Fitting a nanobody to a NADAR family protein

How does a binder cover greasy side chains without stranding the charged groups beside them? That is the problem at this site on a NADAR family protein from Pseudomonadota, where helices and loops set aromatic rings among lysines and acidic residues.

The target sequence: MVSDKISNFTDEKTRFLSNFYPHKKGGGKYPHKVRVFYNNIEFDCVENAYQAAKFTDVKMQIAFSKLSPYEAKAYWETNTDYRADWHLVKLQIMEDLVRQKFSNSEELRQMLLQTDNLLLEEGNDWGDTYWGVCDRVGENNLGKILMKIREELKNGNIFSQK

The starting nanobody: QVQLQESGGGLVQAGGSLRLSCAASGTDFRILIMGWYRQAPGKEREFVATIIGDVLTNYADSVKGRFTISRDNAKNTVYLQMNSLKPEDTAVYYCAVIARGYGTLGYFYRYWGQGTQVTVSS

Computed backbone of the complex, before any changes:
């Protein structure tokens, strides 16, 4: 009958849960805009803001708001000089960005609420066991953040900001 | 697979210029980052310059103001304009790319060219 979980954020119907949303993966249509802020810079994708937050240099953060999320993520394949405290702050930064994503869009808010009480799990095959689950192993921190924010939204504090 | 074809190396006098080119070809990939590295005899390979999209460039301190990286995305080709060359710039210059495969979200692949020799004589 109905699955008790969403197990990946790669299918068109679940893509809105991904930090890469609304960037196309392979030709899908993703109509709902994302609007999040880091260091008073607007980003149209959580992934870009998250990767930009690894800098303290504002010029680099602004540059990252102009990249595709794939380019933003790939930058760190060739560079490792990010803020020394990244390990300590990355979880809170991600939570703040994801909260903004689903608080700043009524459409995305409703889509998250429509997942009701399903377990949200970022299943992947590229080895991410911090944010998601790979080969049944992982902390699923993105899924935990999403479920936390879903419960906050259910408790009636929904508003749109312009 | 991505194949890289470098050109433009050679011998030049100090103060002179060279332009390196590197064309990327292949199937089932999307190129994200292109760049140049160099390796002098007896030294580790070192970063020279990268370009992401056509927007974000980065340079090693030793080449800032003298070298310019640029990119033609329609041809998947990266260029390195090298001006005011010094004997210290003598090295094998390697083209490098970071790419992703079609349909992948989490895998990036790094490809290297064979290298082109740049020799700057005094």
């Amino acid at each position: 009958m109905v699955s008790d979980k969403i197990s990946n954020f790669t299918d068109e119907k679940t893509r809105f849960l991904s930090n890469f949303y609304p960037h196309k993966k392979g030709g899908g249509k993703y109509p709902h805009k994302v609007r999040v802020f880091y260091n008073n810079i607007e980003f149209d994708c959580v992934e870009n803001a998250y990767q930009a937050a690894k800098f303290t240099d504002v010029k680099m953060q602004i540059a990252f708001s102009k990249l595709s999320p794939y380019e933003a993520k790939a930058y760190w394949e060739t560079n490792t000089d990010y803020r020394a405290d990244w390990h300590l702050v990355k979880l809170q930064i991600m939570e703040d960005l994801v909260r903004q994503k689903f608080s700043n869009s009524e459409e995305l808010r409703q889509m998250l609420l429509q997942t009701d009480n399903l377990l949200l799990e970022e299943g992947n095959d590229w080895g991410d066991t911090y944010w998601g689950v790979c080969d049944r192993v992982g902390e699923n921190n993105l899924g935990k953040i999403l479920m936390k924010i879903r419960e906050e939204l259910k408790n009636g504090n929904i508003f749109s900001q312009k | 697979q991505v194949q890289l074809q470098e050109s433009g190396g050679g011998l030049v006098q100090a103060g002179g210029s060279l332009r390196l080119s590197c064309a990327a070809s292949g199937t089932d990939f999307r190129i994200l980052i292109m760049g140049w590295y160099r390796q002098a005899p007896g030294k580790e390979r070192e970063f020279v310059a990268t370009i992401i999209g056509d927007v974000l460039t980065n340079y090693a301190d030793s080449v800032k103001g003298r070298f310019t990286i640029s990119r033609d995305n329609a041809k998947n080709t990266v260029y390195l304009q090298m001006n005011s060359l010094k004997p210290e710039d003598t090295a094998v210059y390697y083209c490098a790319v970071i790419a992703r495969g079609y349909g992948t979200l989490g895998y990036f692949y790094r490809y290297w060219g064979q290298g082109t020799q740049v020799t700057v004589s005094s």

All structures and binding outcomes here are computer predictions, not measurements. Numbering runs sequentially along each chain and follows no antibody scheme. Substitutions are always in the binder, whose binding loops are CDR1, CDR2 and CDR3. Each candidate is built on the best design so far, the baseline.

Q: In CDR3, Gly103 grazes target Lys25, while Leu105 rests against target Thr10, Lys25 and Trp126. Do p.Gly103Asp and p.Leu105Ile predict a stronger binder or a weaker one?

A: A stronger one in the model, and both carry forward. Ile105 keeps leucine's partners and adds target Phe20, perhaps because its different branching fits better. Binder Arg30 also gains a hydrogen bond to the backbone of target Gly26. Asp103 still only grazes, but its share cannot be separated.

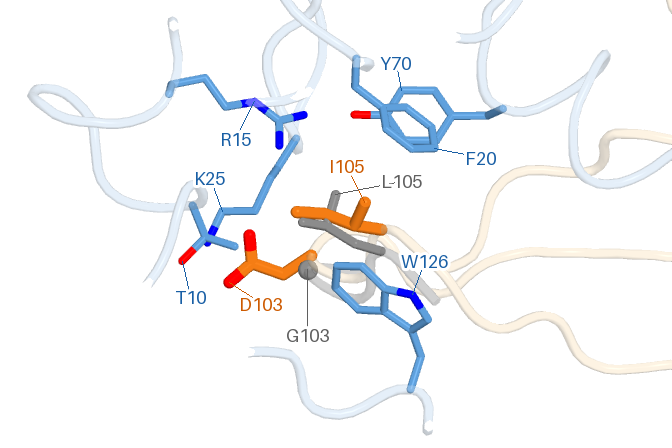
p.Leu105Ile and p.Gly103Asp near target Phe20, Lys25 and Trp126, with old side chains gray, new ones orange and target residues blue. These views use one predicted model apiece and draw its polar contacts as dashes; the text follows the consensus of the predictions, so the two can differ.

Q: Binder Arg30 bonds to target Gly26, Tyr102 and Thr104 skim the surface, and Tyr107 leans on target Trp126. Is combining p.Arg30Ile, p.Tyr102Arg, p.Thr104Ser and p.Tyr107Arg a downgrade?

A: No, a predicted upgrade, and all four join the baseline. Arg107 still meets target Trp126, positions 102 and 104 stay peripheral, and Ile30 gives up the hydrogen bond. These contacts do not explain the gain.

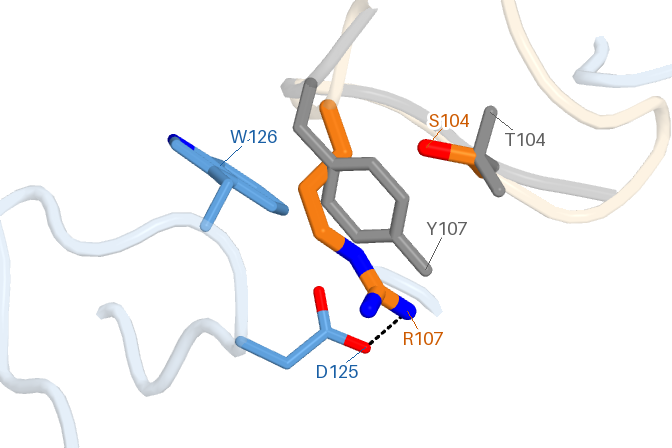
p.Tyr107Arg and p.Thr104Ser, with target Asp125 and Trp126.

Q: Ile52 in CDR2 lies against target Leu67, Glu71 and Tyr75. In CDR3, Ile98 touches target Thr78 and Arg107 target Trp126. How do p.Ile52Arg, p.Ile98Gln and p.Arg107Lys affect the favorability of binding?

A: It is predicted to fall sharply, so the baseline stays. No reliable bound arrangement emerges. Putting polar groups where two isoleucines meet the target's helical surface may be costly.

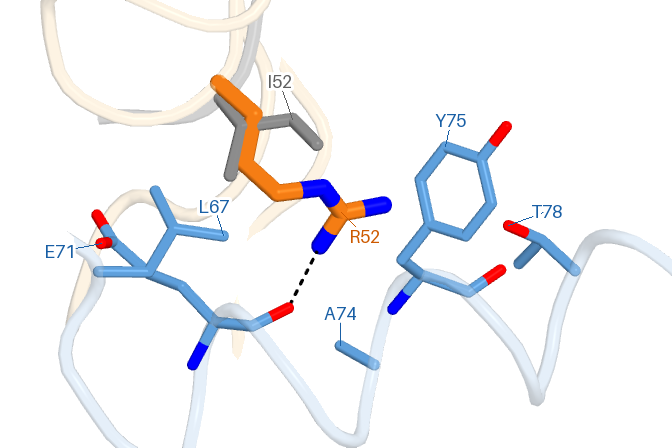
p.Ile52Arg beside target Leu67, Glu71 and Tyr75.

Q: In CDR3, Arg100 hydrogen-bonds to the backbone of target Lys25 and lies against target Tyr70. Gly106 skims target Lys73 and Trp126, and Arg110 target Thr78. Do p.Arg100Lys, p.Gly106Lys and p.Arg110Tyr strengthen or weaken binding?

A: They weaken predicted binding and are dropped. Lys100 keeps arginine's contacts, and Lys106 reaches target Phe20, Lys73 and Trp126. However, Ile105 loses target Tyr70 and Arg107 loses target Trp126, suggesting that the new side chain at 106 crowds its neighbors.

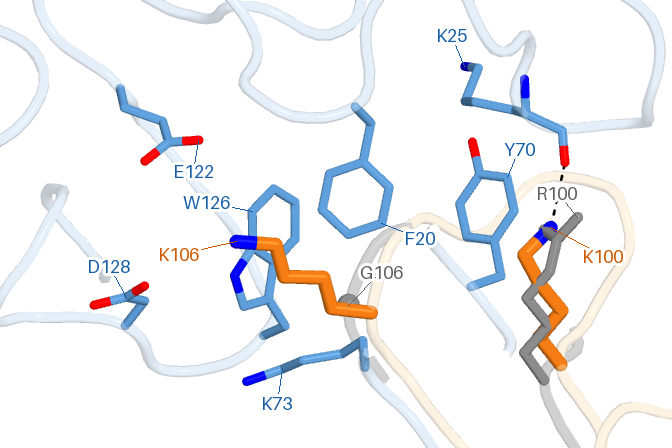
p.Gly106Lys and p.Arg100Lys among target Phe20, Lys25, Tyr70, Lys73 and Trp126.

Q: Binder Leu56 covers target Met60 and Phe64, Ile98 meets target Thr78, Ile105 nestles among target aromatics, and Phe108 spans target Lys73, Ala74 and Glu77. Should p.Leu56Met, p.Ile98Leu, p.Ile105Trp and p.Phe108Asn count as a downgrade?

A: Yes, a large predicted one, despite a new salt bridge from binder Arg110 to target Glu77. Met56 and Leu98 shift partners, Trp105 retains only target Lys25, and Asn108 has no lasting contact. Tryptophan may be too bulky, and asparagine too small and polar.

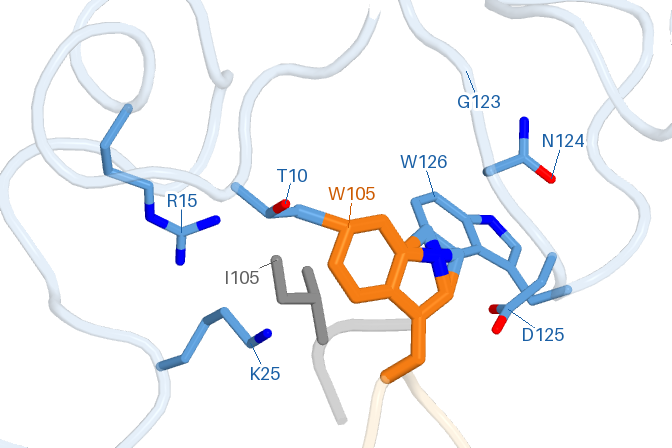
p.Ile105Trp with target Thr10, Lys25 and Trp126.

Q: Binder Ile52, Ile98 and Phe108 line the target's helical face, while Arg100 holds the backbone of target Lys25. What do p.Ile52Phe, p.Ile98Thr, p.Arg100Val and p.Phe108Leu do to the favorability of binding?

A: It drops steeply in the prediction, and the binder cannot be placed with confidence. Valine's side chain cannot supply arginine's hydrogen bond, but any of the four could be responsible.

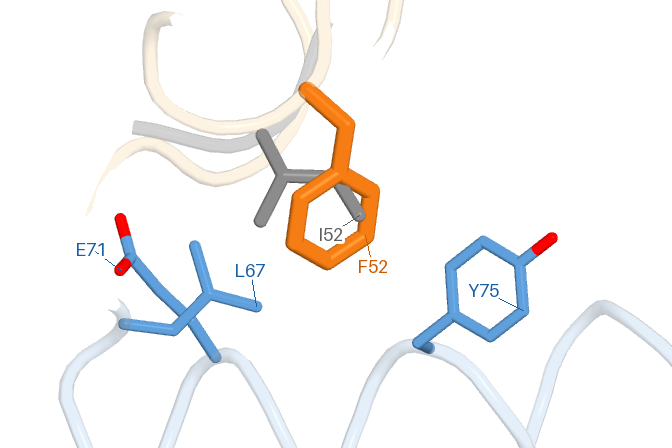
p.Ile52Phe near target Leu67, Glu71 and Tyr75.

Q: Leu32 in CDR1 sits on target Tyr70, Glu71 and Ala74, Ile52 also touches that glutamate, and Gly106 brushes target Lys73 and Trp126. Is the candidate with p.Leu32Ile, p.Ile52Trp and p.Gly106Met stronger or weaker?

A: It is predicted to be far weaker, with no dependable structure for the complex. Added bulk at 52 and 106 could keep the surfaces from closing together.

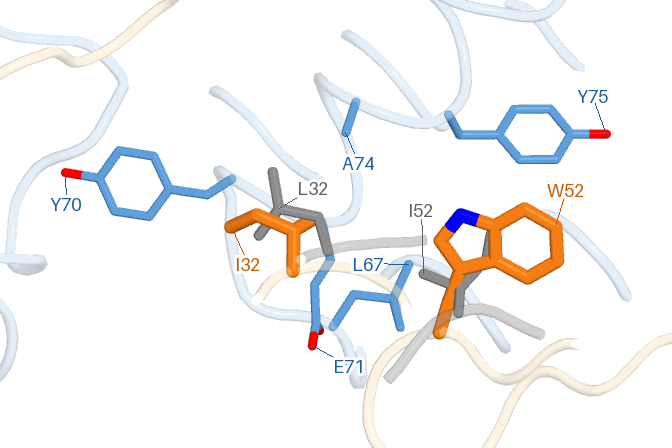
p.Ile52Trp and p.Leu32Ile with target Leu67, Tyr70, Glu71, Ala74 and Tyr75.

Q: Binder Leu32 and Phe108 both press against target Ala74 and its neighbors. Do p.Leu32Asn and p.Phe108His amount to a downgrade?

A: Yes, a severe one in the model, and the binder docks differently. Asn32 hydrogen-bonds to target Glu71, while His108 keeps only target Ala74. The new bond apparently cannot repay the lost hydrophobic cover.

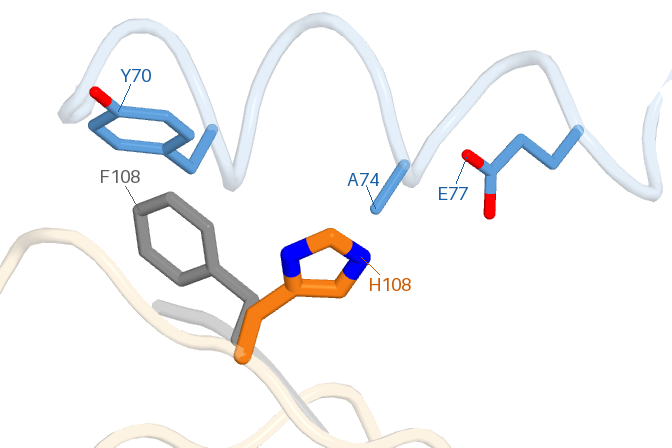
p.Phe108His near target Tyr70, Ala74 and Glu77, with the earlier binder overlaid on the candidate's pose.

Q: Binder Leu32 and Phe108 still flank target Ala74, and Ser104 brushes target Tyr70. How does the favorability of binding respond to p.Leu32Phe, p.Ser104Asp and p.Phe108Leu?

A: The computed favorability goes far down. Without a trustworthy pose the cause is uncertain, though a ring at 32 may fit poorly and leucine at 108 may cover too little helix.

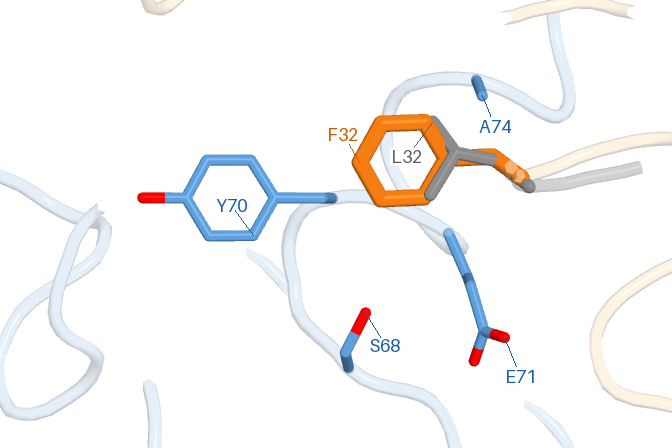
p.Leu32Phe beside target Tyr70, Glu71 and Ala74.

Q: Ile33 in CDR1 contacts target Ala74, Arg100 links target Lys25 and Tyr70, and Asp103 grazes that lysine. Do p.Ile33Ser, p.Arg100Val and p.Asp103Gln make a stronger binder or a weaker one?

A: A much weaker one, by prediction. Ser33 and Val100 make no stable contact, probably for lack of reach, and Gln103 remains marginal. Despite some gains elsewhere, Leu32 loses target Glu71 and Ile105 loses target Phe20.

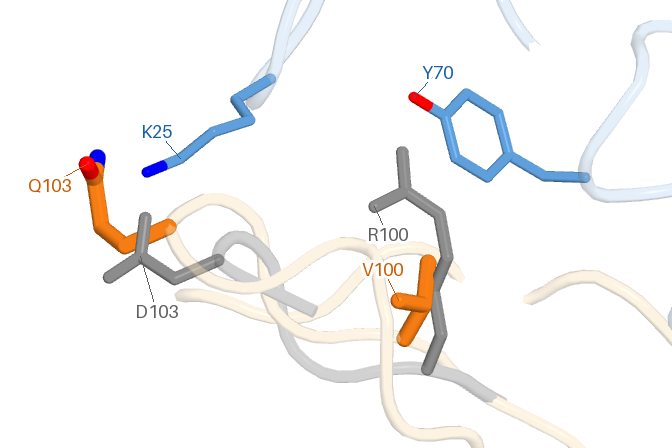
p.Arg100Val and p.Asp103Gln with target Lys25 and Tyr70.

Q: Binder Ile98 touches target Thr78, Arg100 and Ile105 both engage target Lys25 and Tyr70, and Arg102 skims target Lys25 and Gly26. Are p.Ile98Thr, p.Arg100Trp, p.Arg102Tyr and p.Ile105Leu a step down?

A: Yes, a big predicted step down. Tyr102 settles closer to the target, but Thr98 loosens, Trp100 lacks the backbone bond, and Leu105 trades target Phe20 and Tyr70 for Arg15. Those losses plausibly outweigh the new packing.

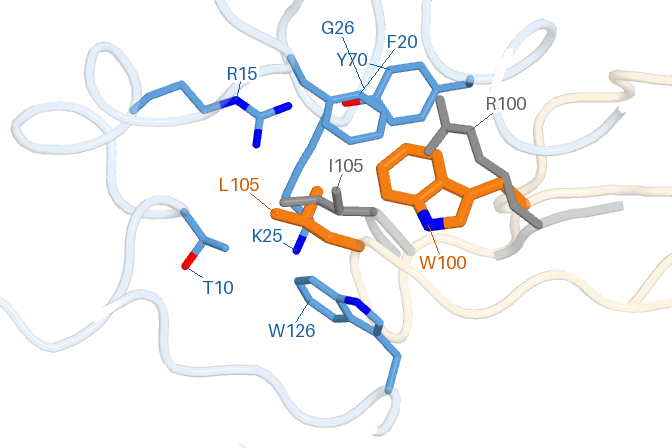
p.Ile105Leu and p.Arg100Trp among target Arg15, Phe20, Lys25 and Tyr70.

Q: Asp28 in CDR1 has no steady partner, Ile52 contacts target Leu67, Glu71 and Tyr75, and Arg102 skims target Lys25 and Gly26. How do p.Asp28Gly, p.Ile52Thr and p.Arg102Tyr affect the favorability of binding?

A: It is predicted to rise, and all three enter the baseline. Thr52 releases target Tyr75, which now hydrogen-bonds to binder Asn58, and binder Arg110 bonds to the backbone of target Glu77. The smaller threonine may let the loops settle, although Gly28 and Tyr102 could contribute with little or no contact.

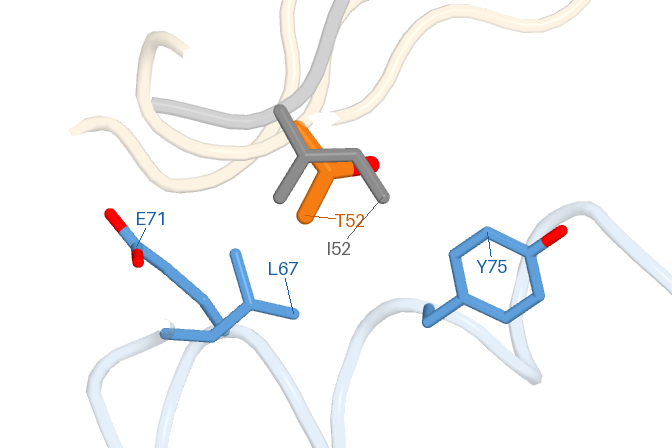
p.Ile52Thr beside target Leu67, Glu71 and Tyr75.

Q: In CDR1, Ile30 grazes target Lys25, and Leu32 covers target Tyr70, Glu71 and Ala74. Is binding stronger or weaker with p.Ile30Lys and p.Leu32Tyr?

A: Much weaker, as modelled. Lys30 finds no steady partner, and Tyr32 keeps leucine's. Yet Arg100 loses its backbone bond, and Ile105 leaves target Phe20 and Tyr70. The larger ring may nudge CDR3 out of place.

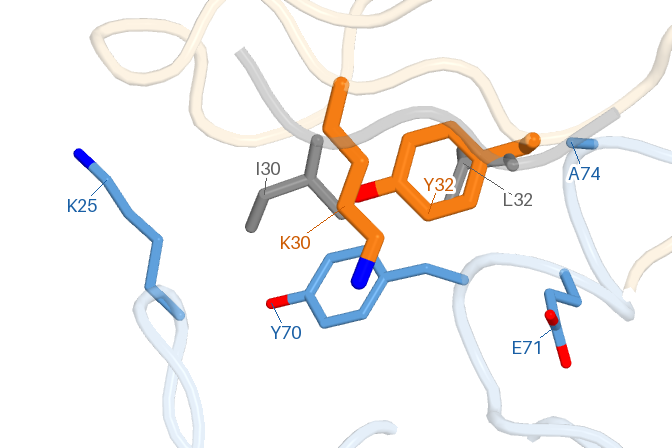
p.Leu32Tyr and p.Ile30Lys with target Lys25, Tyr70, Glu71 and Ala74.

Q: In CDR2, Val55 brushes target Leu67 and Asn58 bonds to target Tyr75, while Tyr102 in CDR3 skims target Lys25 and Gly26. Would p.Val55Pro, p.Asn58Asp and p.Tyr102Arg be a downgrade?

A: Yes, a major predicted one, with no convincing pose. An earlier baseline tolerates Arg102, so suspicion falls more on proline constraining CDR2 or on the new charge at 58.

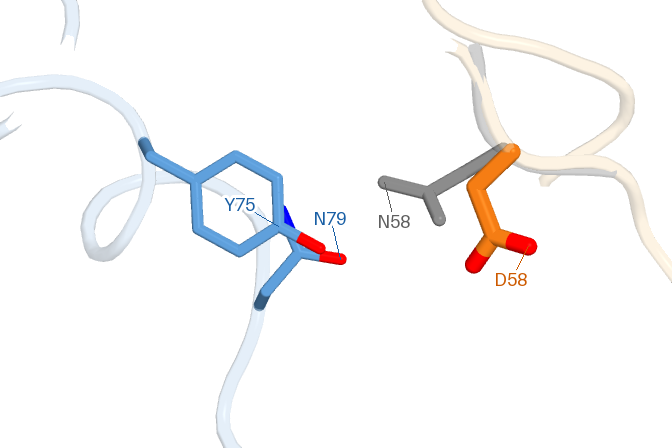
p.Asn58Asp near target Tyr75 and Asn79, with the candidate overlaid on the earlier design's pose.

Q: Binder Ile30 grazes target Lys25, Arg107 now forms a salt bridge and a backbone hydrogen bond with target Asp125, and Phe108 spans target Lys73, Ala74 and Glu77. What happens to the favorability of binding with p.Ile30Arg, p.Arg107Lys and p.Phe108Met?

A: It falls heavily in the prediction. Arg30 has no stable contact, Lys107 makes neither polar link, and Met108 swaps target Glu77 for Tyr70. Binder Asn58 also loses its bond, and Ile105 some packing. Lysine may be unable to reproduce arginine's forked bonding geometry.

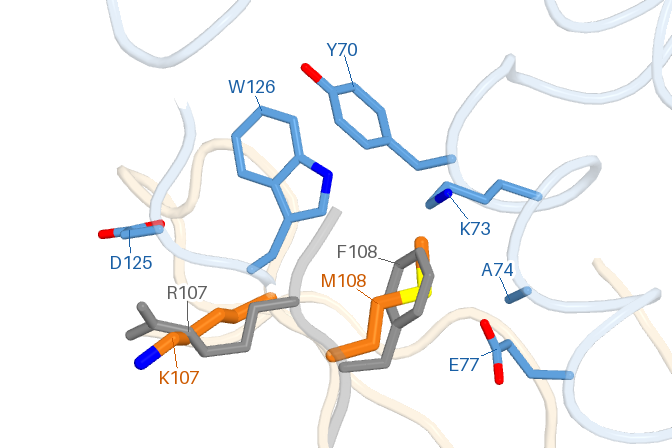
p.Phe108Met and p.Arg107Lys with target Tyr70, Lys73, Ala74, Glu77, Asp125 and Trp126.

The best design overall is predicted to bind far better than the start. It carries p.Asp28Gly, p.Arg30Ile, p.Ile52Thr, p.Gly103Asp, p.Thr104Ser, p.Leu105Ile and p.Tyr107Arg, with position 102 back at tyrosine.

Its sequence: QVQLQESGGGLVQAGGSLRLSCAASGTGFIILIMGWYRQAPGKEREFVATITGDVLTNYADSVKGRFTISRDNAKNTVYLQMNSLKPEDTAVYYCAVIARGYDSIGRFYRYWGQGTQVTVSS

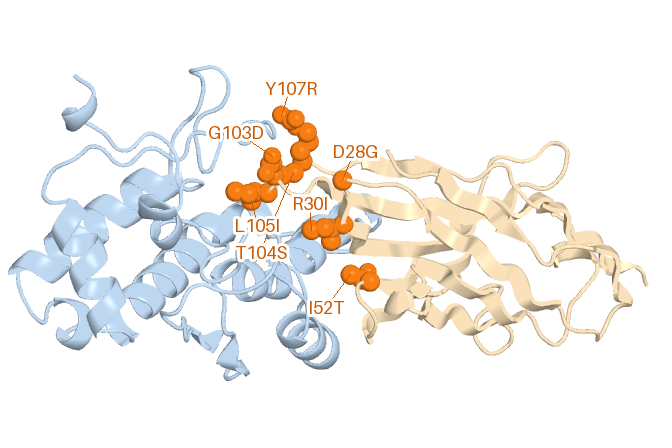
The whole final complex, with the target pale blue, the binder pale orange and side chains that differ from the start as orange spheres.

What does this target want? Every candidate changes several residues, so each preference is an inference. The predictions favor closely sized hydrophobic side chains on the target's helices: binder Leu32, Ile33 and Phe108 around target Ala74, Leu56 on target Met60 and Phe64, and Ile98 on target Thr78. They also favor a compact, branched Ile105 among target Phe20, Tyr70 and Trp126.

Around that core, they favor long hydrogen-bond donors, with Arg100 and Arg110 reaching the backbones of target Lys25 and Glu77, and Arg107 pairing with target Asp125. In CDR2, a small Thr52 goes with a neutral Asn58 that bonds to target Tyr75. The predictions disfavor combinations that put rings at binder positions 32 or 52, enlarge Gly106, or replace Ile98, Arg100 or Phe108, even when new contacts appear.